User: The target is 6,7-dimethyl-8-ribityllumazine synthase from Phnomibacter.

Target sequence: MASIGNAALLASVPQLISPVRIAIVKTAWNAAITNKLEAGALRVLAAAGITDVHSYTVPGAVEVPYMVHQLANSANDYADAYIAFACVIKGDTPHFDYVCQSITQGITQLNIMLPSPVIYGVLTVLTDEQAQERIGGKHGHKGEEAAITALQMIAAKRGLEG

Starting minibinder: QDERVTFRDPIEMMEYILRNAGETDESVLERLANGEMSPQTYEIYLRFAKLNGLTDLESALEEIAARQ

Computed backbone of the complex, before any changes:
């Protein structure tokens, strides 16, 4: 076995020959959760030997597409993939659906517009417990999955040679 | 805050991860021992330890996993 015991997860990540730059955009809102999403992504990238990783914080989910767009249009801040981390927990008002639609539509538009993929690492949940189950519980880790997806999309775009 | 965070090597990345989570190597190993770490996360830590020649961490991870 390669050094990776989860063969389905990391075996599907091709060896990338050229340098890789990743940008993470995460929210300050629900930082306890979004920091754990980021931690999972960074663990995958560290284990893959990818260190050109830049992390940016925005106030909330609604601000994420703006920041990704600004980074993608900056000569010094472009990345081979962007990973968006947010956590939207349903509250007392119908605002939940509006916020979820805003970030989801924004990321969808960016994936059509930008030459680099934008990875949807957004939790849209009813409770904090549901978020915890997806950031290192026995039901998986969405931050780790997001980083693996980012590498797969970079490889798909580059047309694999390895 | 809009502070850009960058890393020069995987060890610096892991130090950042642990610091932000309020964790240490010991707390990571405790989570594994308590059954609070998925097989995927275990393998990621193991690969990280091997890549960076961290033989004490590698041995500790393997010893705890063998008891599972």
């Amino acid at each position: 076995m390669a050094s990776i015991g989860n063969a389905a997860l990391l075996a599907s990540v091709p060896q990338l020959i050229s340098p890789v730059r990743i940008a993470i955009v995460k929210t300050a809102w629900n930082a306890a959760i979004t920091n754990k999403l980021e931690a999972g992504a960074l663990r995958v990238l560290a284990a893959a030997g990818i260190t050109d990783v830049h992390s940016y914080t925005v106030p909330g989910a609604v601000e994420v597409p703006y920041m990704v767009h600004q980074l993608a249009n900056s000569a010094n801040d472009y990345a081979d993939a962007y990973i968006a981390f947010a956590c939207v927990i349903k509250g007392d008002t119908p605002h939940f659906d509006y916020v979820c639609q805003s970030i989801t539509q924004g990321i969808t538009q960016l994936n059509i517009m930008l030459p680099s993929p934008v990875i949807y690492g957004v939790l849209t949940v009813l409770t904090d417990e549901q978020a915890q189950e997806r950031i290192g519980g026995k039901h998986g880790h969405k931050g780790e999955e997001a980083a693996i997806t980012a590498l797969q999309m970079i490889a798909a775009k580059r047309g694999l040679e390895g | 805050q809009d502070e850009r965070v960058t890393f020069r090597d995987p060890i610096e990345m892991m130090e950042y991860i642990l610091r932000n989570a309020g964790e240490t190597d010991e707390s990571v190993l405790e989570r594994l021992a308590n059954g609070e770490m998925s097989p995927q996360t275990y393998e990621i830590y193991l690969r990280f330890a091997k890549l960076n020649g961290l033989t004490d961490l590698e041995s500790a991870l393997e010893e705890i996993a063998a008891r599972q």

Reply: All structures and effects on binding here are computed, reflecting how a prediction model judges the interface rather than any measurement.

User: Binder F7 sits in a loop, against target L42 and V53. How would a design carrying F7I fare relative to the start?

Reply: Likely far worse. The model finds no reliable pose, so the starting design remains the baseline. Isoleucine is also hydrophobic, but it probably lacks the reach and flat face that let the ring cover this patch.

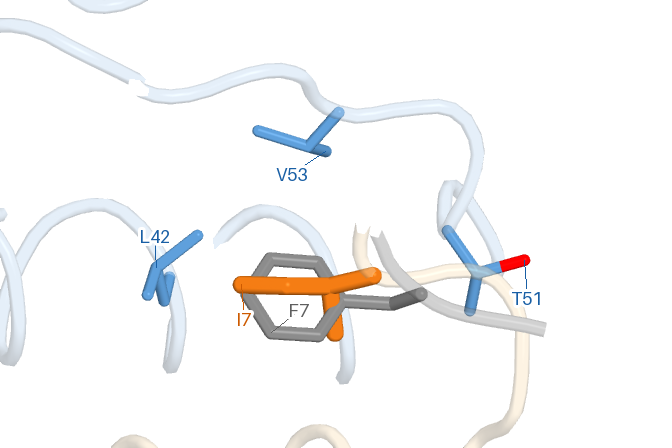
F7I near target L42, T51 and V53, with the old side chain gray, the new one orange and the target's residues blue. The close-ups each come from a single predicted structure, whose polar contacts are dashed; only those that persist from model to model count as bonds in the text.

User: Binder R4 lies against target H54 and Y56 and forms a salt bridge with D77. Binder F7 contacts target L42 and V53, binder Y45 meets target R43, and binder G35 has no steady partner. Would you expect R4N+F7N+G35M+Y45E to help?

Reply: No, it should greatly hinder engagement, and the binder cannot be placed with confidence. Losing a positive charge and two aromatic rings could explain that, though their effects cannot be separated.

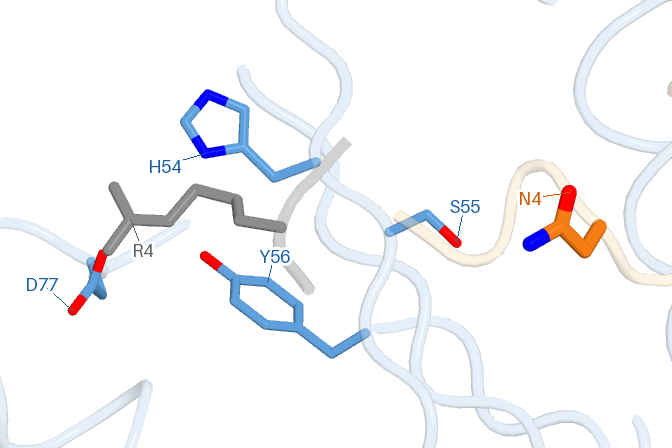
R4N, overlaid on the baseline pose, near target H54, Y56 and D77.

User: Does R4H alone, replacing the arginine that pairs with target D77, leave binding unchanged?

Reply: No, predicted binding goes down. Histidine still rests on target H54 and Y56 and adds a hydrogen bond to H54, but the salt bridge disappears. Being shorter and mostly neutral, it seems a poor substitute opposite the aspartate.

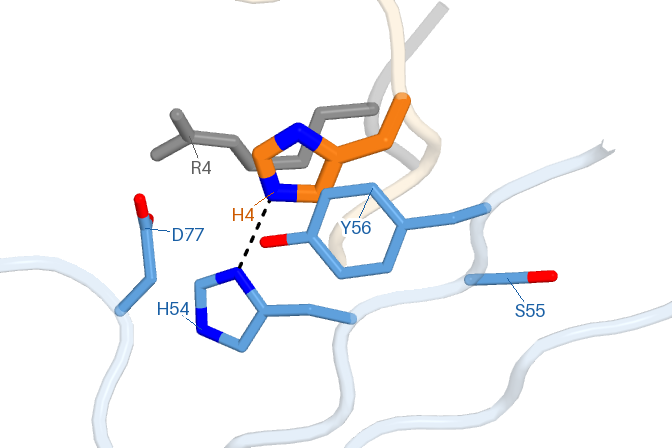
R4H beside target H54, Y56 and D77.

User: Binder Q40, in helix 3, touches target N6 and L9 and hydrogen-bonds to E144. Is binding impaired by Q40E?

Reply: Yes, it is predicted to be severely impaired, with no dependable pose. Glutamate keeps the shape but swaps a hydrogen-bond donor for a negative charge, which probably repels target E144.

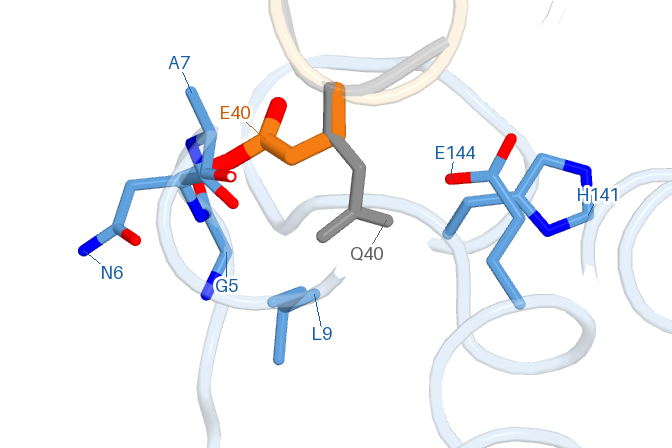
Q40E near target N6, L9, H141 and E144.

User: Binder P10, in helix 1, nestles against target A46 and T51. Can P10A be regarded as beneficial?

Reply: No, it is predicted to be highly detrimental. No convincing complex emerges. Alanine may give up both contact and local backbone shaping, but without a pose the cause is uncertain.

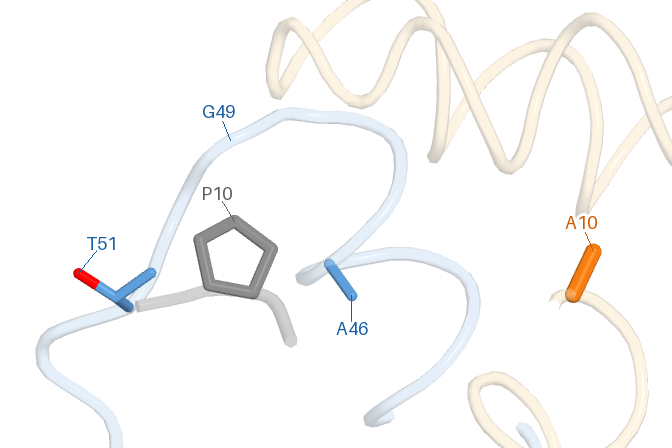
P10A, overlaid on the baseline pose, near target A46, G49 and T51.

User: Tell me plainly whether P10N, at that same spot by target A46 and T51, helps or harms.

Reply: It harms predicted binding, though less than alanine does. Asparagine keeps both contacts, while binder F48 loses its hold on target A47. The change may subtly shift how the helices sit on the target.

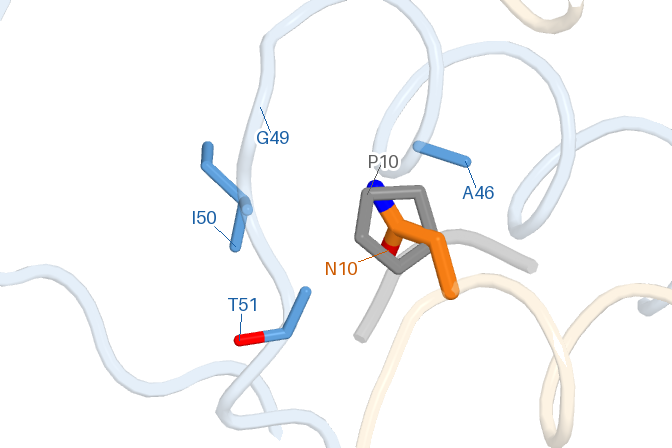
P10N beside target A46, G49 and T51.

User: Binder I17, in helix 1, presses on target A39, L42 and R43. How would I17A compare with the baseline?

Reply: Likely better, and it becomes the baseline. Alanine keeps target A39 and L42 but gives up R43. Meanwhile, binder M13 gains contact with target V53, and binder M14 with target R43. Removing a side chain that branches close to the backbone may let the helix settle more comfortably.

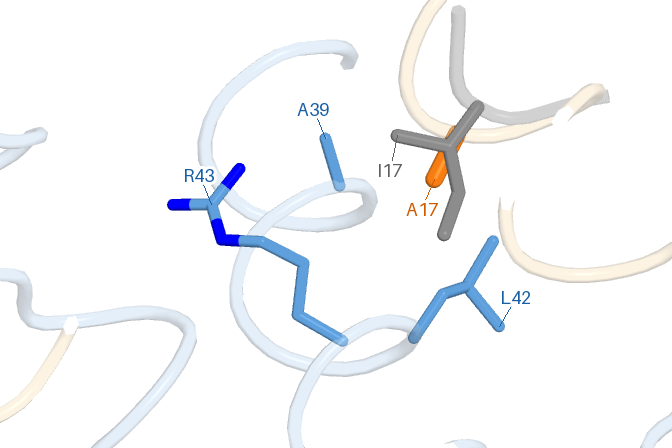
I17A beside target A39, L42 and R43.

User: Binder P10 contacts target A46 and T51, and binder N20 meets target N35. Binder M37 grazes target G136, while binder Q40 touches target N6 and hydrogen-bonds to E144. Should P10A+N20L+M37A+Q40S help engagement?

Reply: No, it should hinder it badly, and no pose is trustworthy. P10A is damaging alone in the starting design and may be here too, so this says little about the other mutations.

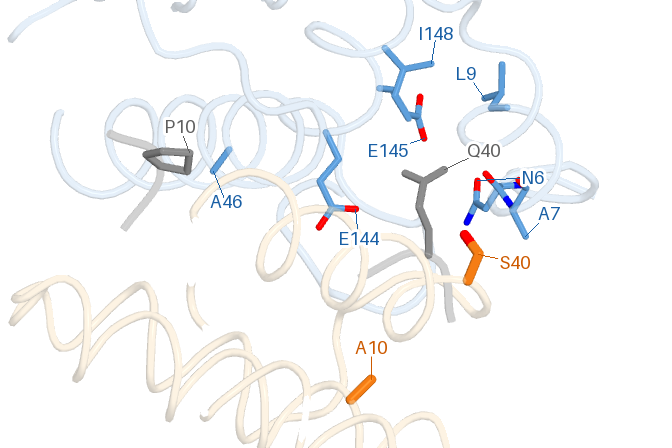
Q40S and P10A, overlaid on the baseline pose, with target N6, L9, A46 and E144.

User: Binder Y16, in helix 1, leans on target L42. Is binding unchanged by Y16N?

Reply: No, computed binding drops sharply. Asparagine only skims target L42. Binder V5 loses its backbone hydrogen bond to target S55, and binder R4 and R47 let go of target Y56 and L10, respectively. A new salt bridge from binder E23 to target R43 does not compensate. The ring's cover over the leucine probably steadies the wider interface.

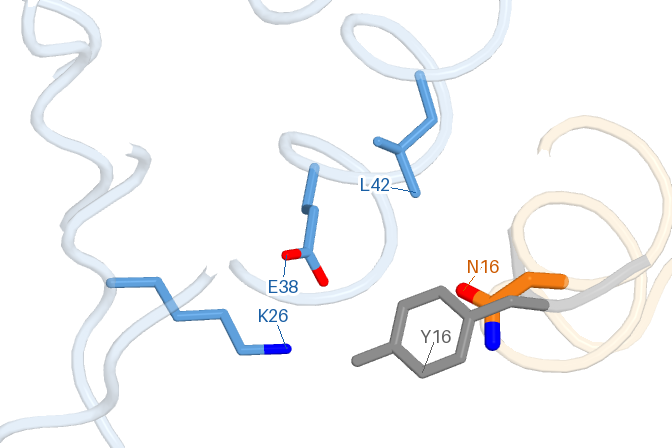
Y16N near target K26, E38 and L42.

User: Binder P10 contacts target A46 and T51, and binder M13 spans target L42, L45, A46, T51 and V53. Binder M14 meets target R43, and binder E36 brushes target G136. Does P10E+M13R+M14L+E36N impair binding?

Reply: Yes, heavily, according to the prediction, which yields no reliable placement. Two charges facing a largely nonpolar patch are a plausible cause, but neither is tested alone.

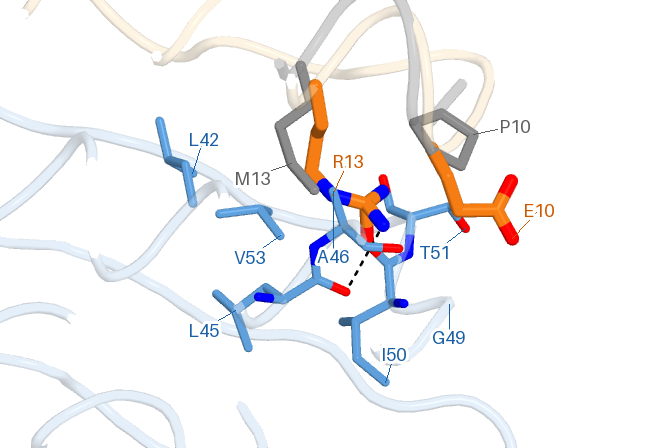
M13R and P10E near target L42, L45, A46, T51 and V53.

User: Binder F7 rests on target L42 and V53, and binder A17 on target A39 and L42. Binder A21 grazes target K36 and A39, and binder R47 contacts target L10 and A47. Is F7T+A17D+A21P+R47K beneficial?

Reply: No, it is expected to be very detrimental, leaving the pose unresolved. Removing the ring, pressing a charge against nonpolar residues and putting proline within a helix could each contribute.

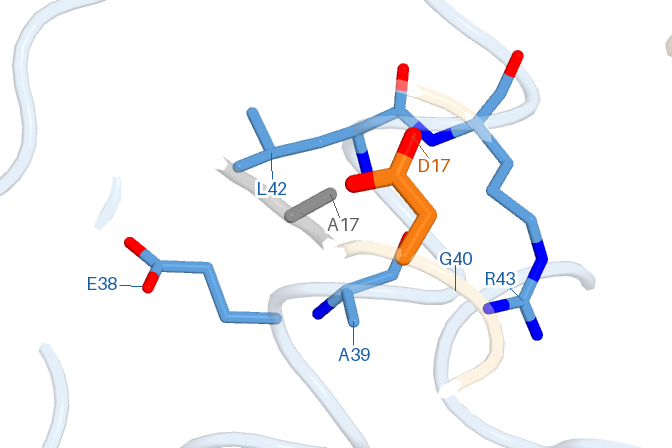
A17D, overlaid on the baseline pose, near target E38, A39, L42 and R43.

User: Binder N20, in helix 1, touches target N35. Does N20L by itself help or harm?

Reply: It helps, in the prediction, and joins I17A in the baseline. Leucine keeps target N35 and adds E38 and A39. It suits a helix better than asparagine and probably fits against the nonpolar portions of those residues. The gain comes despite losing the backbone bond from binder V5 to target S55, and the contacts of binder F7 and R47 with target L42 and L10, respectively.

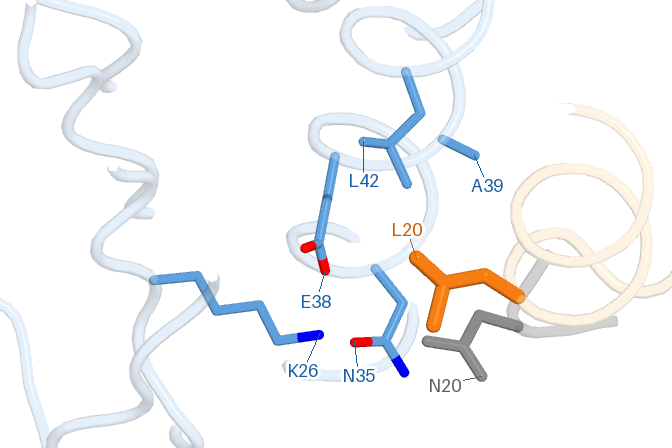
N20L beside target N35, E38 and A39.

User: Binder L20 now covers target N35, E38 and A39. In helix 3, binder T41 hydrogen-bonds to target E144, binder Y42 has no steady partner, and binder L51 skims target A46 through G49. How would L20W+T41S+Y42F+L51A fare?

Reply: Likely worse than the baseline. Tryptophan touches target N35 and A39 and hydrogen-bonds to E38, and serine keeps the bond to target E144. Phenylalanine still has no partner, and alanine just brushes target A47. These contacts do not single out a cause.

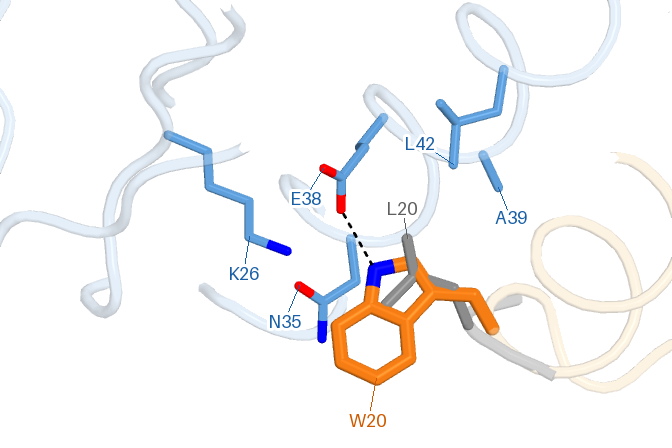
L20W near target N35, E38, A39 and L42.

User: Would you expect L20W alone, replacing the leucine against target N35, E38 and A39, to help?

Reply: No, it should hinder engagement. Here the tryptophan rests only on target N35. Its broad, rigid ring probably fits less well than leucine, which may also explain some of the previous design's decline.

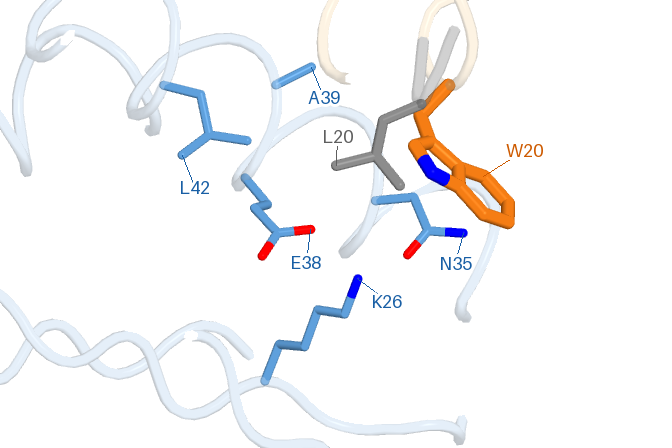
L20W alone, near target N35, E38 and A39.

User: Besides binder L20 on target N35, E38 and A39, binder P39 contacts target I4. Binder E36 and E43 lightly touch target G137 and L10, respectively. Does L20A+E36M+P39F+E43V leave binding unchanged?

Reply: No, predicted binding falls steeply, and the binder finds no settled position. Trimming the leucine may cost useful packing, but the other mutations could matter as much.

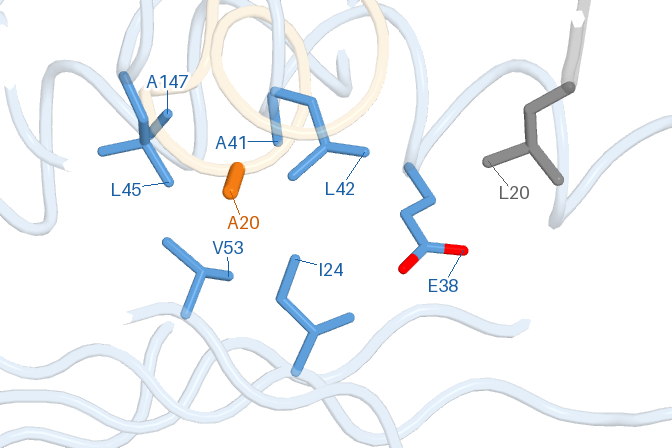
L20A, overlaid on the baseline pose, with target E38, A41, L42 and L45.

User: Along helix 1, binder P10 contacts target A46 and T51, and binder M13 spans target L42, L45, A46, T51 and V53. Binder M14 meets target R43 and A46, and binder A17 meets target A39 and L42. Is binding impaired by P10S+M13Q+M14Y+A17M?

Reply: Not at all; it is predicted to be enhanced, and all four mutations enter the baseline. Glutamine hydrogen-bonds to the target backbone at L42 and I50 while lying against L42 and A46. Methionine reaches target A39, L42 and R43, perhaps fitting better than the original isoleucine because it is unbranched and flexible. Serine only grazes target T51, and tyrosine makes no steady contact. Binder V5 regains its backbone bond to target S55, and binder F7 returns to target L42. No single mutation can take the credit, but proline is evidently dispensable in this setting.

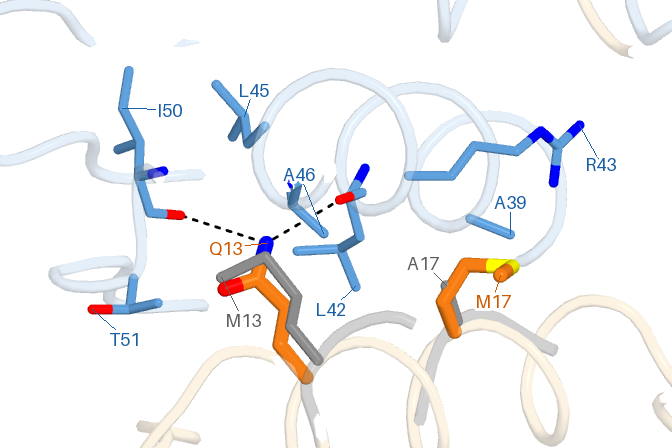
M13Q and A17M near target A39, L42, R43, A46 and I50.

User: Binder Y42, in helix 3, has no steady contact with the target. Can Y42D be considered beneficial?

Reply: No, it is predicted to be strongly detrimental. Aspartate has no steady partner either, so contacts do not explain the result. The ring may support the binder's own fold, and aspartate is generally unfavorable within helices.

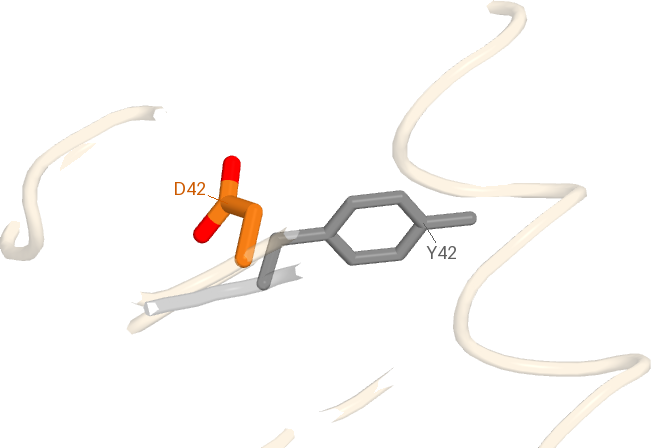
Y42D, with no target residue close enough to be drawn.

User: Tell me plainly whether L20R, replacing the leucine against target N35, E38 and A39, helps or harms.

Reply: It harms predicted binding, so the baseline stands. Arginine touches and hydrogen-bonds to target N35 and forms a salt bridge with E38. However, it loses A39 and brings its positive charge near target K26. Repulsion and lost packing probably outweigh the new bonds.

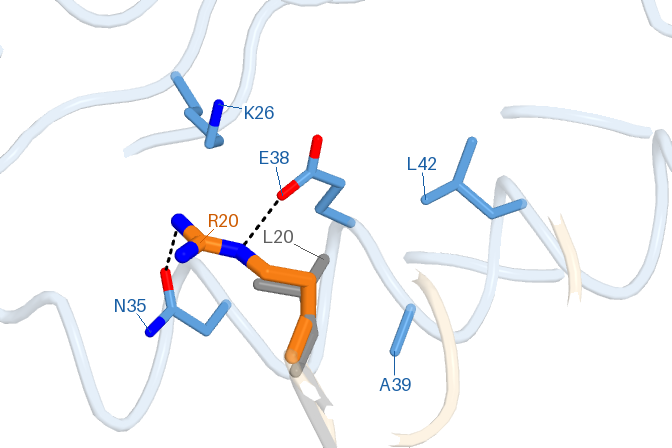
L20R near target K26, N35, E38 and A39.

User: Which design is best overall, and what does this target want from a binder?

Reply: The best carries P10S+M13Q+M14Y+I17M+N20L relative to the start. It is predicted to bind far better, with a confidently modelled interface.

Final sequence: QDERVTFRDSIEQYEYMLRLAGETDESVLERLANGEMSPQTYEIYLRFAKLNGLTDLESALEEIAARQ

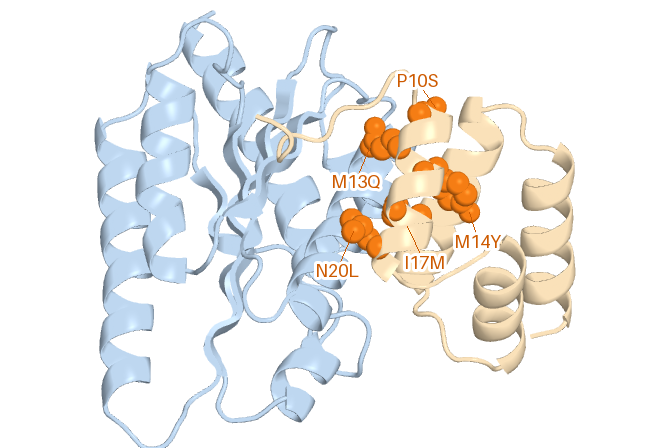
The final complex, with the target pale blue, the binder pale orange and side chains that differ from the start shown as orange spheres.

The predictions favor a binder that covers the target's helix from N35 to A47, especially L42, with aromatic rings at binder positions 7 and 16. Along the neighboring strand, they favor binder R4 pairing with target D77, in a loop where binder V5 bonds backbone to backbone with target S55.

In helix 1, they favor a medium-sized hydrophobic residue, leucine, at position 20. Position 17 does well with alanine, or with methionine in a combination that includes serine at 10 and glutamine at 13 bonding to the target backbone. In helix 3, the favored design keeps neutral hydrogen-bond donors, Q40 and T41, facing target E144. Binder I44, Y45 and F48 supply packing around target R43, V44, A46 and A47, though none is tested alone.

The predictions argue against giving up the rings at binder positions 7 and 16, placing negative charge at 40 or 42, putting tryptophan or arginine at 20, and swapping P10 alone for alanine or asparagine.